# Reading a nanobody interface on alkyl hydroperoxide reductase C

The target, alkyl hydroperoxide reductase C from Pseudomonas aeruginosa: MSLINTQVQPFKVNAFHNGKFIEVTEESLKGKWSVLIFMPAAFTFNCPTEIEDAANNYGEFQKAGAEVYIVTTDTHFSHKVWHETSPAVGKAQFPLIGDPTHQLTNAFGVHIPEEGLALRGTFVINPEGVIKTVEIHSNEIARDVGETVRKLKAAQYTAAHPGEVCPAKWKEGEKTLAPSLDLVGKI

The starting nanobody: EVQLLESGGGEVQPGGSLRLSCAASGFTISDNIMSWYRQAPGKQREWVSTIFTQGITYYAESVKGRFTISRDNAKNTLYLQMSSLRAEDTAVYYCATWLPEDDDINPLEPAYWGQGTLVTVKP

The two are predicted to dock like this:
């Protein structure tokens, strides 16, 4: 069953951020947009490339009023050392959540029980804690975080403009459609 | 210097209404994401409402349908119109802003806060 348009369930986890350990809950996600990016594990090959892509796009998330959270099933202690030793991960200015109990990974439907790892899931969540987009990749297929920025902005735009839709490849500033029977078969 | 000053709190009977104001200086409220938070005695601060730069508003479930966030760009002032007030709405209400210059110390909270204004709904 899809998580789209469902409320994020209560959770309490620890994260590494800016040299400190912090606690993140579902209440932490309210009041602004949130992007949760699940990854299989710290100290692997593809995860640092995705974190670097997220770091390179972080300014766009901040401008849009969104916070970014990385989630793996490692502890937040592992994330501290990962951040300190990996040049790519060292660029991350956003929280690195540890989910060793799998409470987030299970709640978001991205847990691999046989491995104790997460699939590559990306969730855009609005300021009320409602999930608006979901993307899940098998572990060998890394993501394009720039596409996540595009989807965030589309979710924000359609929230502001009920009755309008963002067409394929829509980027902020481009035209939208207002669906009507008169458009059927003409576009 | 960024400053946020709340006013309009006071005592009210259950079912009553109040309008809170937040005068902002040092920045333009229409260019920034603005929020209301509240803290009841002995409880953690909780999110109440947010207005985004395009005017889109979001509300905590506990206040949806009863509270309305708005702003007056000419006065650089944020408002919270509260109606159908209940005893559980008793709290100190804070105005807050998510300015573009992030504070990396705690990414889970707005960057700047007012001093708060007390709302007491009599039992």
């Amino acid at each position: 069953m899809s998580l789209i348009n469902t409320q994020v369930q209560p959770f309490k986890v620890n994260a590494f951020h800016n040299g400190k350990f912090i606690e993140v809950t579902e209440e932490s996600l309210k009041g602004k947009w949130s992007v949760l990016i699940f990854m299989p594990a710290a100290f692997t090959f593809n995860c640092p490339t995705e974190i670097e892509d997220a770091a390179n796009n972080y300014g766009e998330f901040q401008k849009a009023g969104a916070e970014v959270y990385i989630v793996t099933t490692d502890t937040h202690f592992s994330h501290k050392v990962w951040h300190e030793t990996s040049p790519a991960v060292g660029k991350a200015q956003f929280p690195l959540i540890g989910d060793p109990t799998h409470q987030l990974t299970n709640a978001f439907g991205v847990h691999i029980p046989e491995e104790g790892l997460a699939l590559r899931g990306t969730f855009v969540i609005n300021p009320e804690g409602v999930i608006k987009t979901v993307e899940i990749h098998s572990n060998e297929i890394a993501r394009d975080v720039g596409e996540t920025v595009r989807k965030l902005k589309a979710a924000q735009y359609t929230a502001a403009h009920p009755g309008e839709v963002c067409p394929a490849k829509w980027k902020e500033g481009e035209k939208t459609l207002a669906p009507s029977l008169d458009l059927v078969g003409k576009i | 210097e960024v400053q946020l000053l709340e006013s309009g709190g006071g005592e009210v009977q259950p079912g009553g209404s109040l309008r809170l104001s937040c005068a902002a200086s040092g920045f333009t409220i229409s260019d920034n994401i603005m929020s209301w938070y509240r803290q009841a005695p002995g409880k953690q601060r909780e999110w109440v409402s947010t207005i985004f730069t395009q005017g889109i508003t979001y509300y905590a479930e506990s206040v949806k349908g009863r509270f309305t966030i708005s702003r007056d760009n000419a006065k650089n002032t944020l408002y919270l119109q509260m109606s159908s007030l209940r005893a559980e709405d008793t709290a100190v209400y804070y105005c807050a802003t998510w300015l573009p210059e992030d504070d990396d110390i705690n990414p889970l909270e707005p960057a700047y806060w007012g001093q708060g204004t007390l709302v007491t709904v009599k039992p």

Numbering is sequential along each chain, not an antibody scheme. All structures and binding effects here are computed, not measured.

The site includes the target's Lys30–Trp33 stretch, loops at Gly65 and Pro127–Glu128, helical Ala159 and Ala160, and strands around His17. Each variant is built on and compared with the baseline, the best design so far. Swaps always refer to the binder.

## CDR2 and the middle of CDR3

What does p.Tyr58Trp/p.Asp102Asn do?

Prediction: It is strongly deleterious. Trp58 retains tyrosine's contacts with target Pro127 and Glu128 and adds Asn126 and Ala159. However, binder Tyr59 loses its backbone hydrogen bond to Glu128, and binder Glu61 approaches that like charge. Position 102 makes no stable contact, so the bulkier ring is the likelier cause.

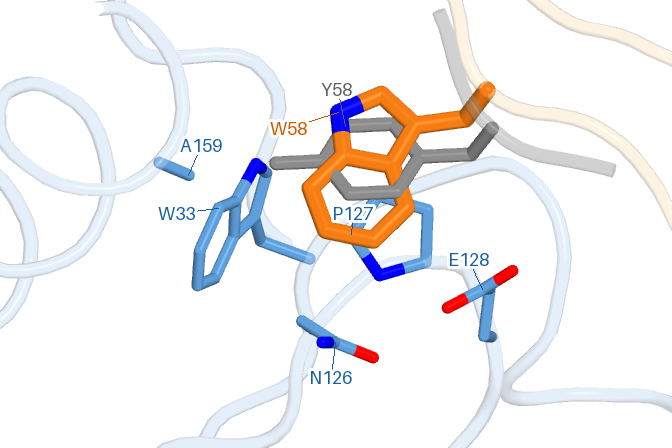
The p.Tyr58Trp swap, old side chain gray and new orange, with target Trp33, Asn126, Pro127, Glu128 and Ala159 in blue. In every panel, a dashed line is a polar contact in that particular model; the description keeps to bonds found in a majority of the models.

How does p.Asp104Leu fare?

Prediction: The swap is neutral and is not kept. Aspartate grazes target Asn18, whereas leucine's backbone bonds to target Gln62. Contacts gained and lost elsewhere may cancel.

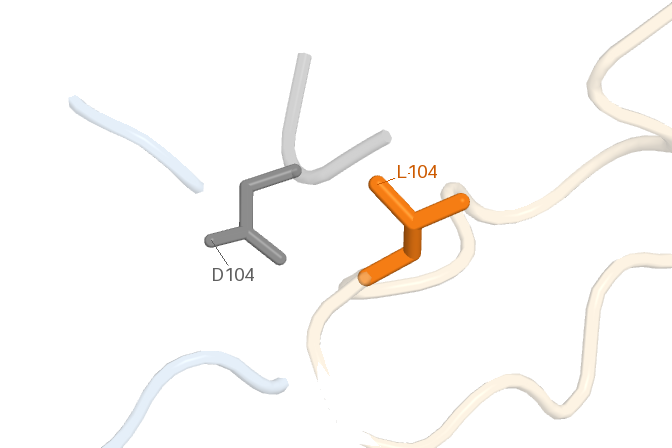
The p.Asp104Leu swap, binders superposed.

What follows from p.Gln54Asp/p.Ile105Lys?

Prediction: The pair is slightly beneficial and becomes the baseline. Asp54 now brushes target Ala160, while Lys105, like isoleucine, only skims target His17. These contacts do not explain the gain.

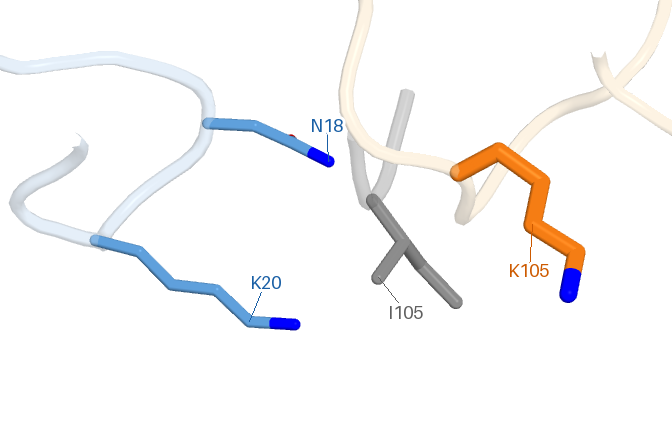
The p.Ile105Lys swap with target Asn18 and Lys20.

## Around target Gly31, Lys32 and Ala159

What happens with p.Thr50Tyr?

Prediction: The effect is strongly deleterious. Thr50 sits against target Gly31 and hydrogen-bonds to its backbone; with tyrosine, no reliable binding arrangement emerges. A large ring probably cannot fit so near the target's main chain.

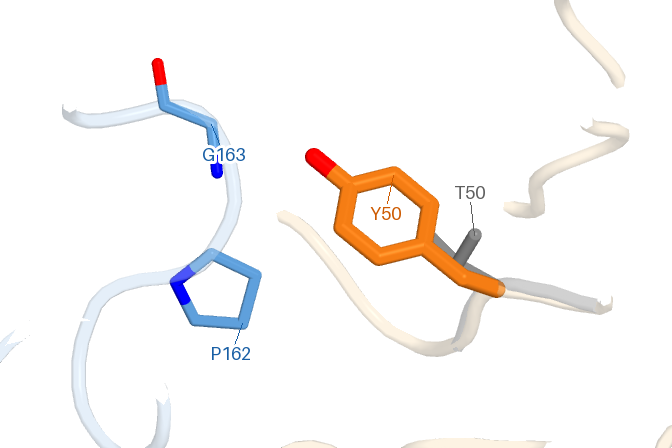
The p.Thr50Tyr swap, binders superposed, with target Pro162 and Gly163.

How about p.Phe52Leu/p.Tyr58Asn/p.Trp98Ser/p.Pro100Thr?

Prediction: This variant is strongly deleterious, and its placement is uncertain. It removes rings that rest on target Lys32, Trp33, Pro127 and Glu128, plus a proline without stable contacts. Lost aromatic packing is a plausible cause, though no swap is isolated.

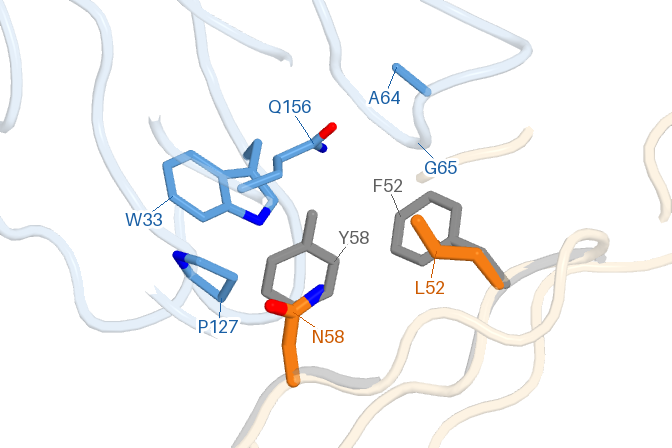
The p.Phe52Leu/p.Tyr58Asn swaps, binders superposed, with target Trp33, Ala64, Gly65, Pro127 and Gln156.

What does p.Ile56Tyr/p.Trp98Tyr change?

Prediction: The pair is neutral, so the baseline stays. Tyr56 still covers target Ala159 and Ala160, adding a hydrogen bond to the Ala159 backbone. Tyr98 replaces tryptophan against target Lys32, suggesting that either ring can lie along lysine's hydrocarbon stem.

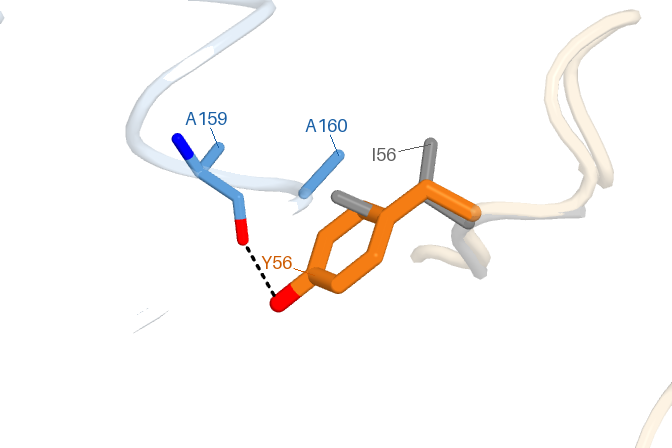
The p.Ile56Tyr swap with target Ala159 and Ala160.

## Around target Gly65 and Glu67

What is the effect of p.Pro107Thr?

Prediction: It is beneficial and is carried forward. Proline leans on target His17, Glu67 and Pro95. Threonine instead donates a hydrogen bond to Glu67, which proline cannot do, while binder Leu108 takes up Pro95. The bond or a freer backbone may account for the gain.

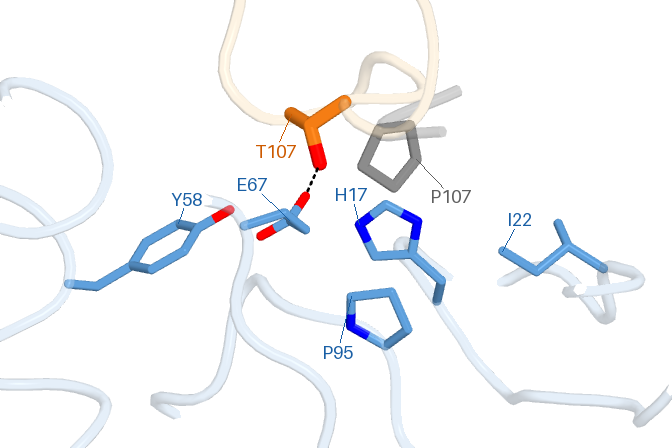
The p.Pro107Thr swap with target His17, Ile22, Tyr58, Glu67 and Pro95.

Where does p.Ile56Thr/p.Asn106Leu lead?

Prediction: The result is neutral, and neither swap is kept. Asn106 scarcely reaches target His17, whereas leucine settles on target Lys32, Gly65 and Ala66. Perhaps offsetting this, Thr56 loosens from target Ala159 and Ala160, and binder Thr107 loses its hydrogen bond.

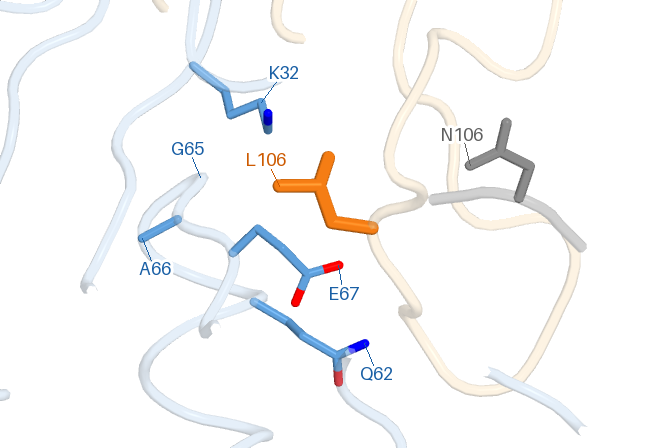
The p.Asn106Leu swap, binders superposed, with target Lys32, Gln62, Gly65, Ala66 and Glu67.

And p.Phe52Tyr/p.Ile56Thr/p.Leu99Thr/p.Asn106Leu?

Prediction: This set is beneficial and becomes the baseline. Tyr52 keeps phenylalanine's contacts with target Trp33 and Pro127, adds Lys32 and Gly65, and hydrogen-bonds to the Trp33 and Gly65 backbones. Binder Tyr58 also bonds to Trp33. Leu106 covers target Gly65–Glu67 and bonds through its backbone to Gln62, Thr56 holds the helical alanines, and position 99 stays uninvolved. Since the swaps at 56 and 106 are neutral as a pair, Tyr52's hydroxyl is a likely contributor, though it is not tested alone.

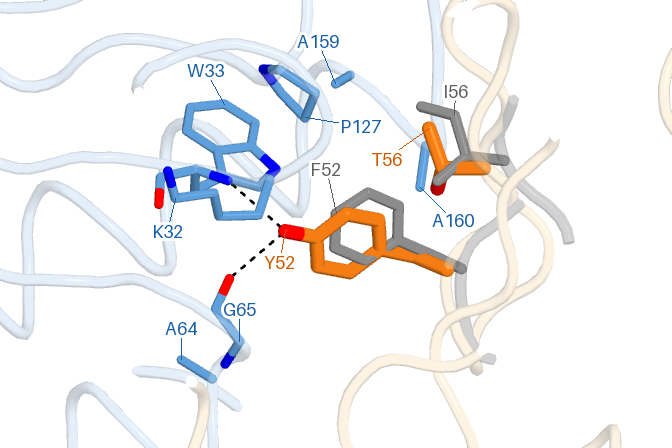
The p.Phe52Tyr/p.Ile56Thr swaps with target Lys32, Trp33, Ala64, Gly65, Pro127, Ala159 and Ala160.

## The base of CDR3 and the rim

What comes of p.Asp54Gly/p.Thr56Ile/p.Trp98Tyr/p.Lys105Ile?

Prediction: Together they are strongly deleterious. Tyr98 keeps target Lys32 but loses Gly31, and Gly54 gives up a faint touch on Ala160. Ile56 retains the helix, and Ile105 closes on target Gln62. Such modest shifts leave the large loss unexplained.

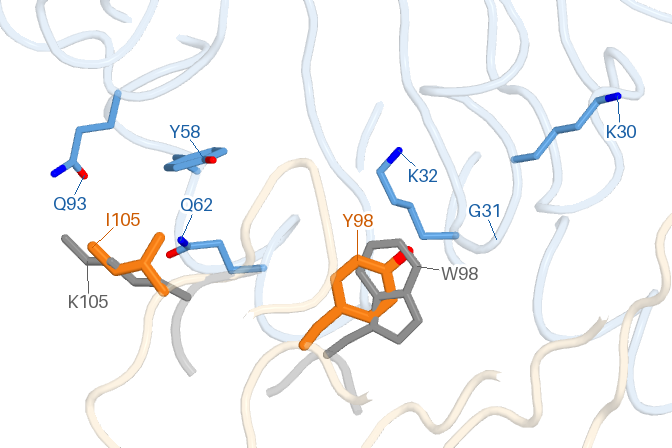
The p.Trp98Tyr/p.Lys105Ile swaps with target Lys30, Gly31, Lys32, Tyr58, Gln62 and Gln93.

How does p.Ile33Lys/p.Trp98Ser compare?

Prediction: It is strongly deleterious, with no dependable model of the complex. Serine probably cannot replace tryptophan's broad face on target Gly31 and Lys32. Lysine also puts a charge where isoleucine skims target Gly65, so either swap could be responsible.

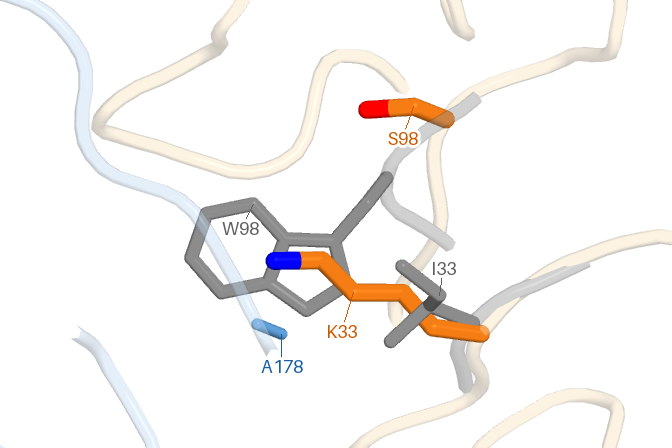
The p.Ile33Lys/p.Trp98Ser swaps, binders superposed, with target Ala178.

What does the reversal p.Leu106Asn do?

Prediction: It is neutral, and leucine stays. Asparagine abandons target Gln62 and Gly65–Glu67 and merely grazes His17. Leu106's contacts therefore appear dispensable, however convincing they look.

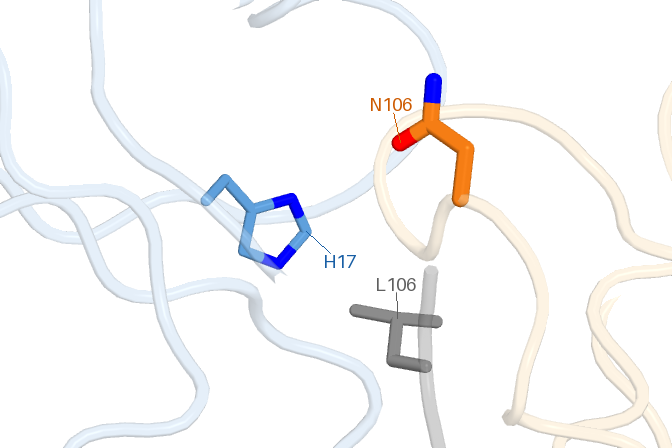
The p.Leu106Asn swap, binders superposed, with target His17.

And the reversal p.Asp54Gln?

Prediction: This too is neutral, and aspartate stays. Both residues just brush target Ala160, so charge here seems unimportant.

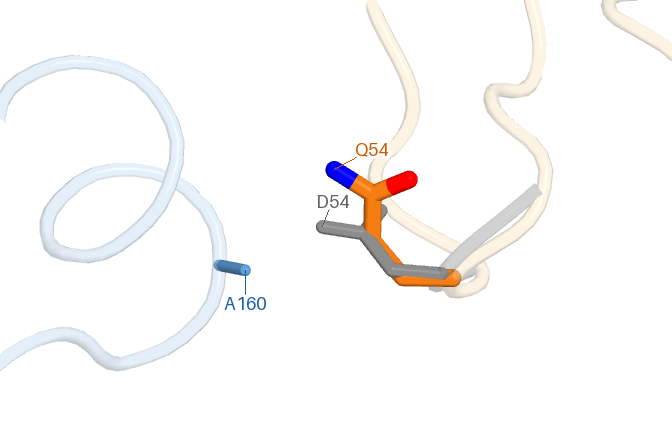
The p.Asp54Gln swap with target Ala160.

## Around target Trp33 and Pro127

What results from p.Ile33Leu/p.Ser35Tyr/p.Tyr52Asn/p.Leu108Asp?

Prediction: The combination is strongly deleterious and cannot be placed with confidence. It alters light contacts with target Gly65 and Gly31, removes the Tyr52 ring, and introduces an acid where Leu108 meets target His17, Glu67, Tyr69 and Pro95. Lost packing and repulsion from Glu67 are both possible.

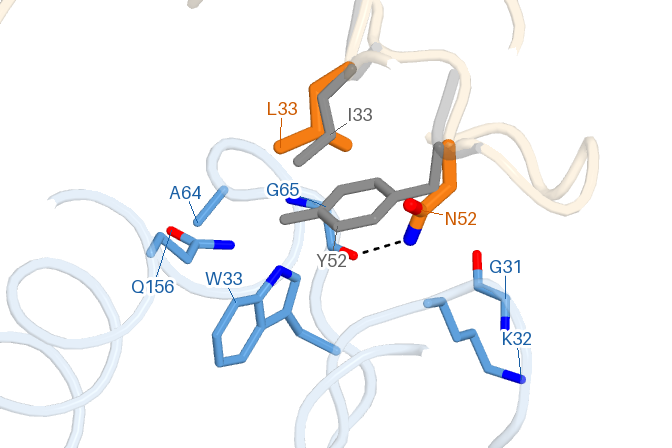
The p.Ile33Leu/p.Tyr52Asn swaps, binders superposed, with target Gly31, Lys32, Trp33, Ala64, Gly65 and Gln156.

What does p.Tyr58Asn do alone?

Prediction: It is strongly deleterious. Asparagine keeps target Pro127 and even hydrogen-bonds to Glu128, but loses tyrosine's packing and bond with Trp33. Binder Thr56 also loses its hold on the helix. A short amide apparently cannot span this surface.

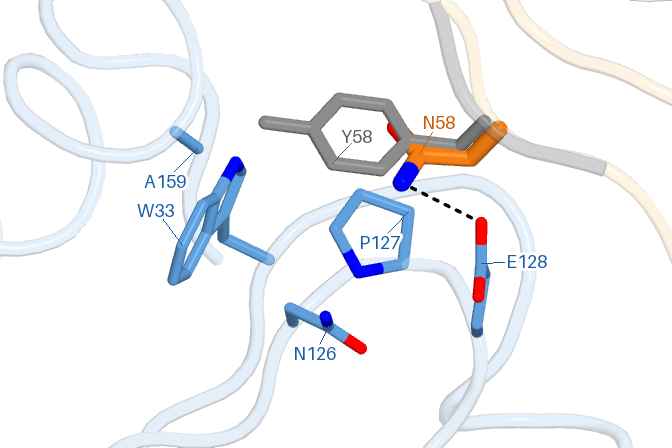
The p.Tyr58Asn swap with target Trp33, Asn126, Pro127, Glu128 and Ala159.

How does p.Thr53Pro turn out?

Prediction: The swap is slightly beneficial and joins the baseline. Neither residue has a lasting target contact, but binder Ile33 settles onto target Gly65, and binder Leu108 onto target Val24. Proline may stiffen CDR2 beside Tyr52.

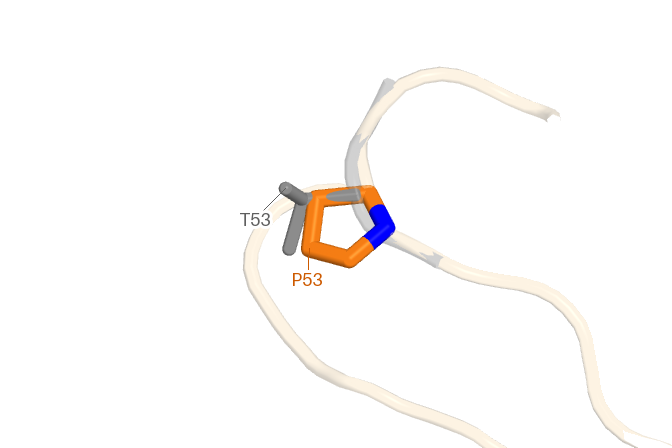
The p.Thr53Pro swap.

What about p.Tyr52Ser?

Prediction: The change is strongly deleterious. Serine keeps none of tyrosine's contacts with target Lys32, Trp33, Gly65 and Pro127, and the binder docks differently. The hydroxyl seems to need the ring's reach and packing.

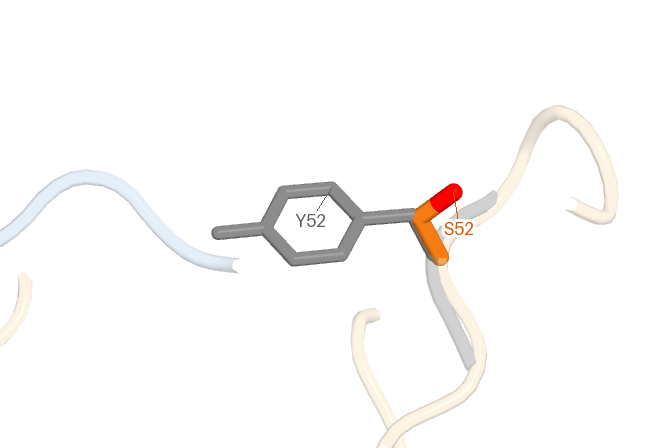
The p.Tyr52Ser swap, binders superposed.

What happens with p.Tyr52Phe/p.Thr56Ile/p.Leu106Asn/p.Thr107Pro?

Prediction: Restoring these starting residues is strongly deleterious. Phe52 still meets target Trp33 and Pro127 but lacks the backbone bonds, and binder Tyr58 loses Trp33. Asn106 leaves the target's Gly65 region, while Ile56 and Pro107 remain well packed. Losing the hydroxyls at 52 and 107 fits the earlier results, though their shares cannot be separated.

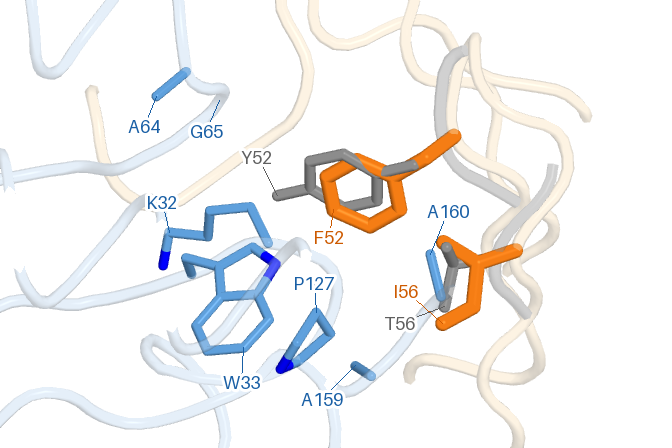
The p.Tyr52Phe/p.Thr56Ile swaps with target Lys32, Trp33, Ala64, Gly65, Pro127, Ala159 and Ala160.

## The whole interface

The best design carries p.Phe52Tyr/p.Thr53Pro/p.Gln54Asp/p.Ile56Thr/p.Leu99Thr/p.Ile105Lys/p.Asn106Leu/p.Pro107Thr. This set is predicted to be strongly beneficial relative to the start, and the interface is confidently modelled.

Its sequence: EVQLLESGGGEVQPGGSLRLSCAASGFTISDNIMSWYRQAPGKQREWVSTIYPDGTTYYAESVKGRFTISRDNAKNTLYLQMSSLRAEDTAVYYCATWTPEDDDKLTLEPAYWGQGTLVTVKP

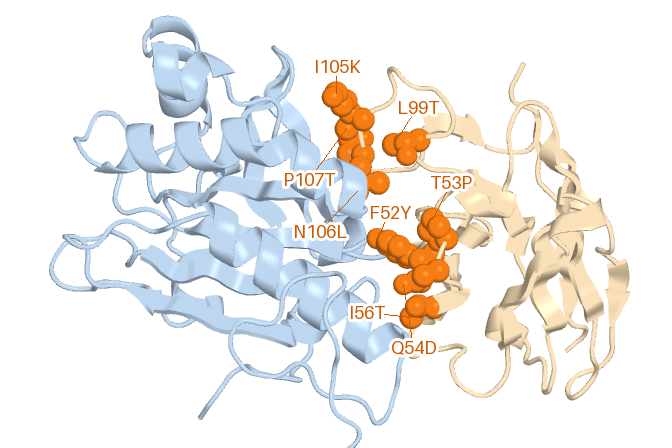
The final complex, target pale blue and binder pale orange, with side chains changed from the start as orange spheres.

The predictions favor tyrosines at binder positions 52 and 58, combining ring packing around target Trp33 and Pro127 with hydrogen bonds. They favor compact Thr50 against target Gly31 and an aromatic residue at 98 against Lys32, with tryptophan the safer choice. Threonine is preferred to proline at 107, although its Glu67 bond is absent from the final model, and proline helps slightly at 53. Binder positions 54, 104 and 106 appear tolerant.

Binder Trp47, Tyr59 and Lys64 engage target Glu128 but are never varied, and hydrophobic Leu108 is changed only alongside other residues. The predictions argue against a bulky ring at 50 and short polar residues at 52 or 58 and, less certainly, against tryptophan at 58, serine at 98 and charges at 33 or 108.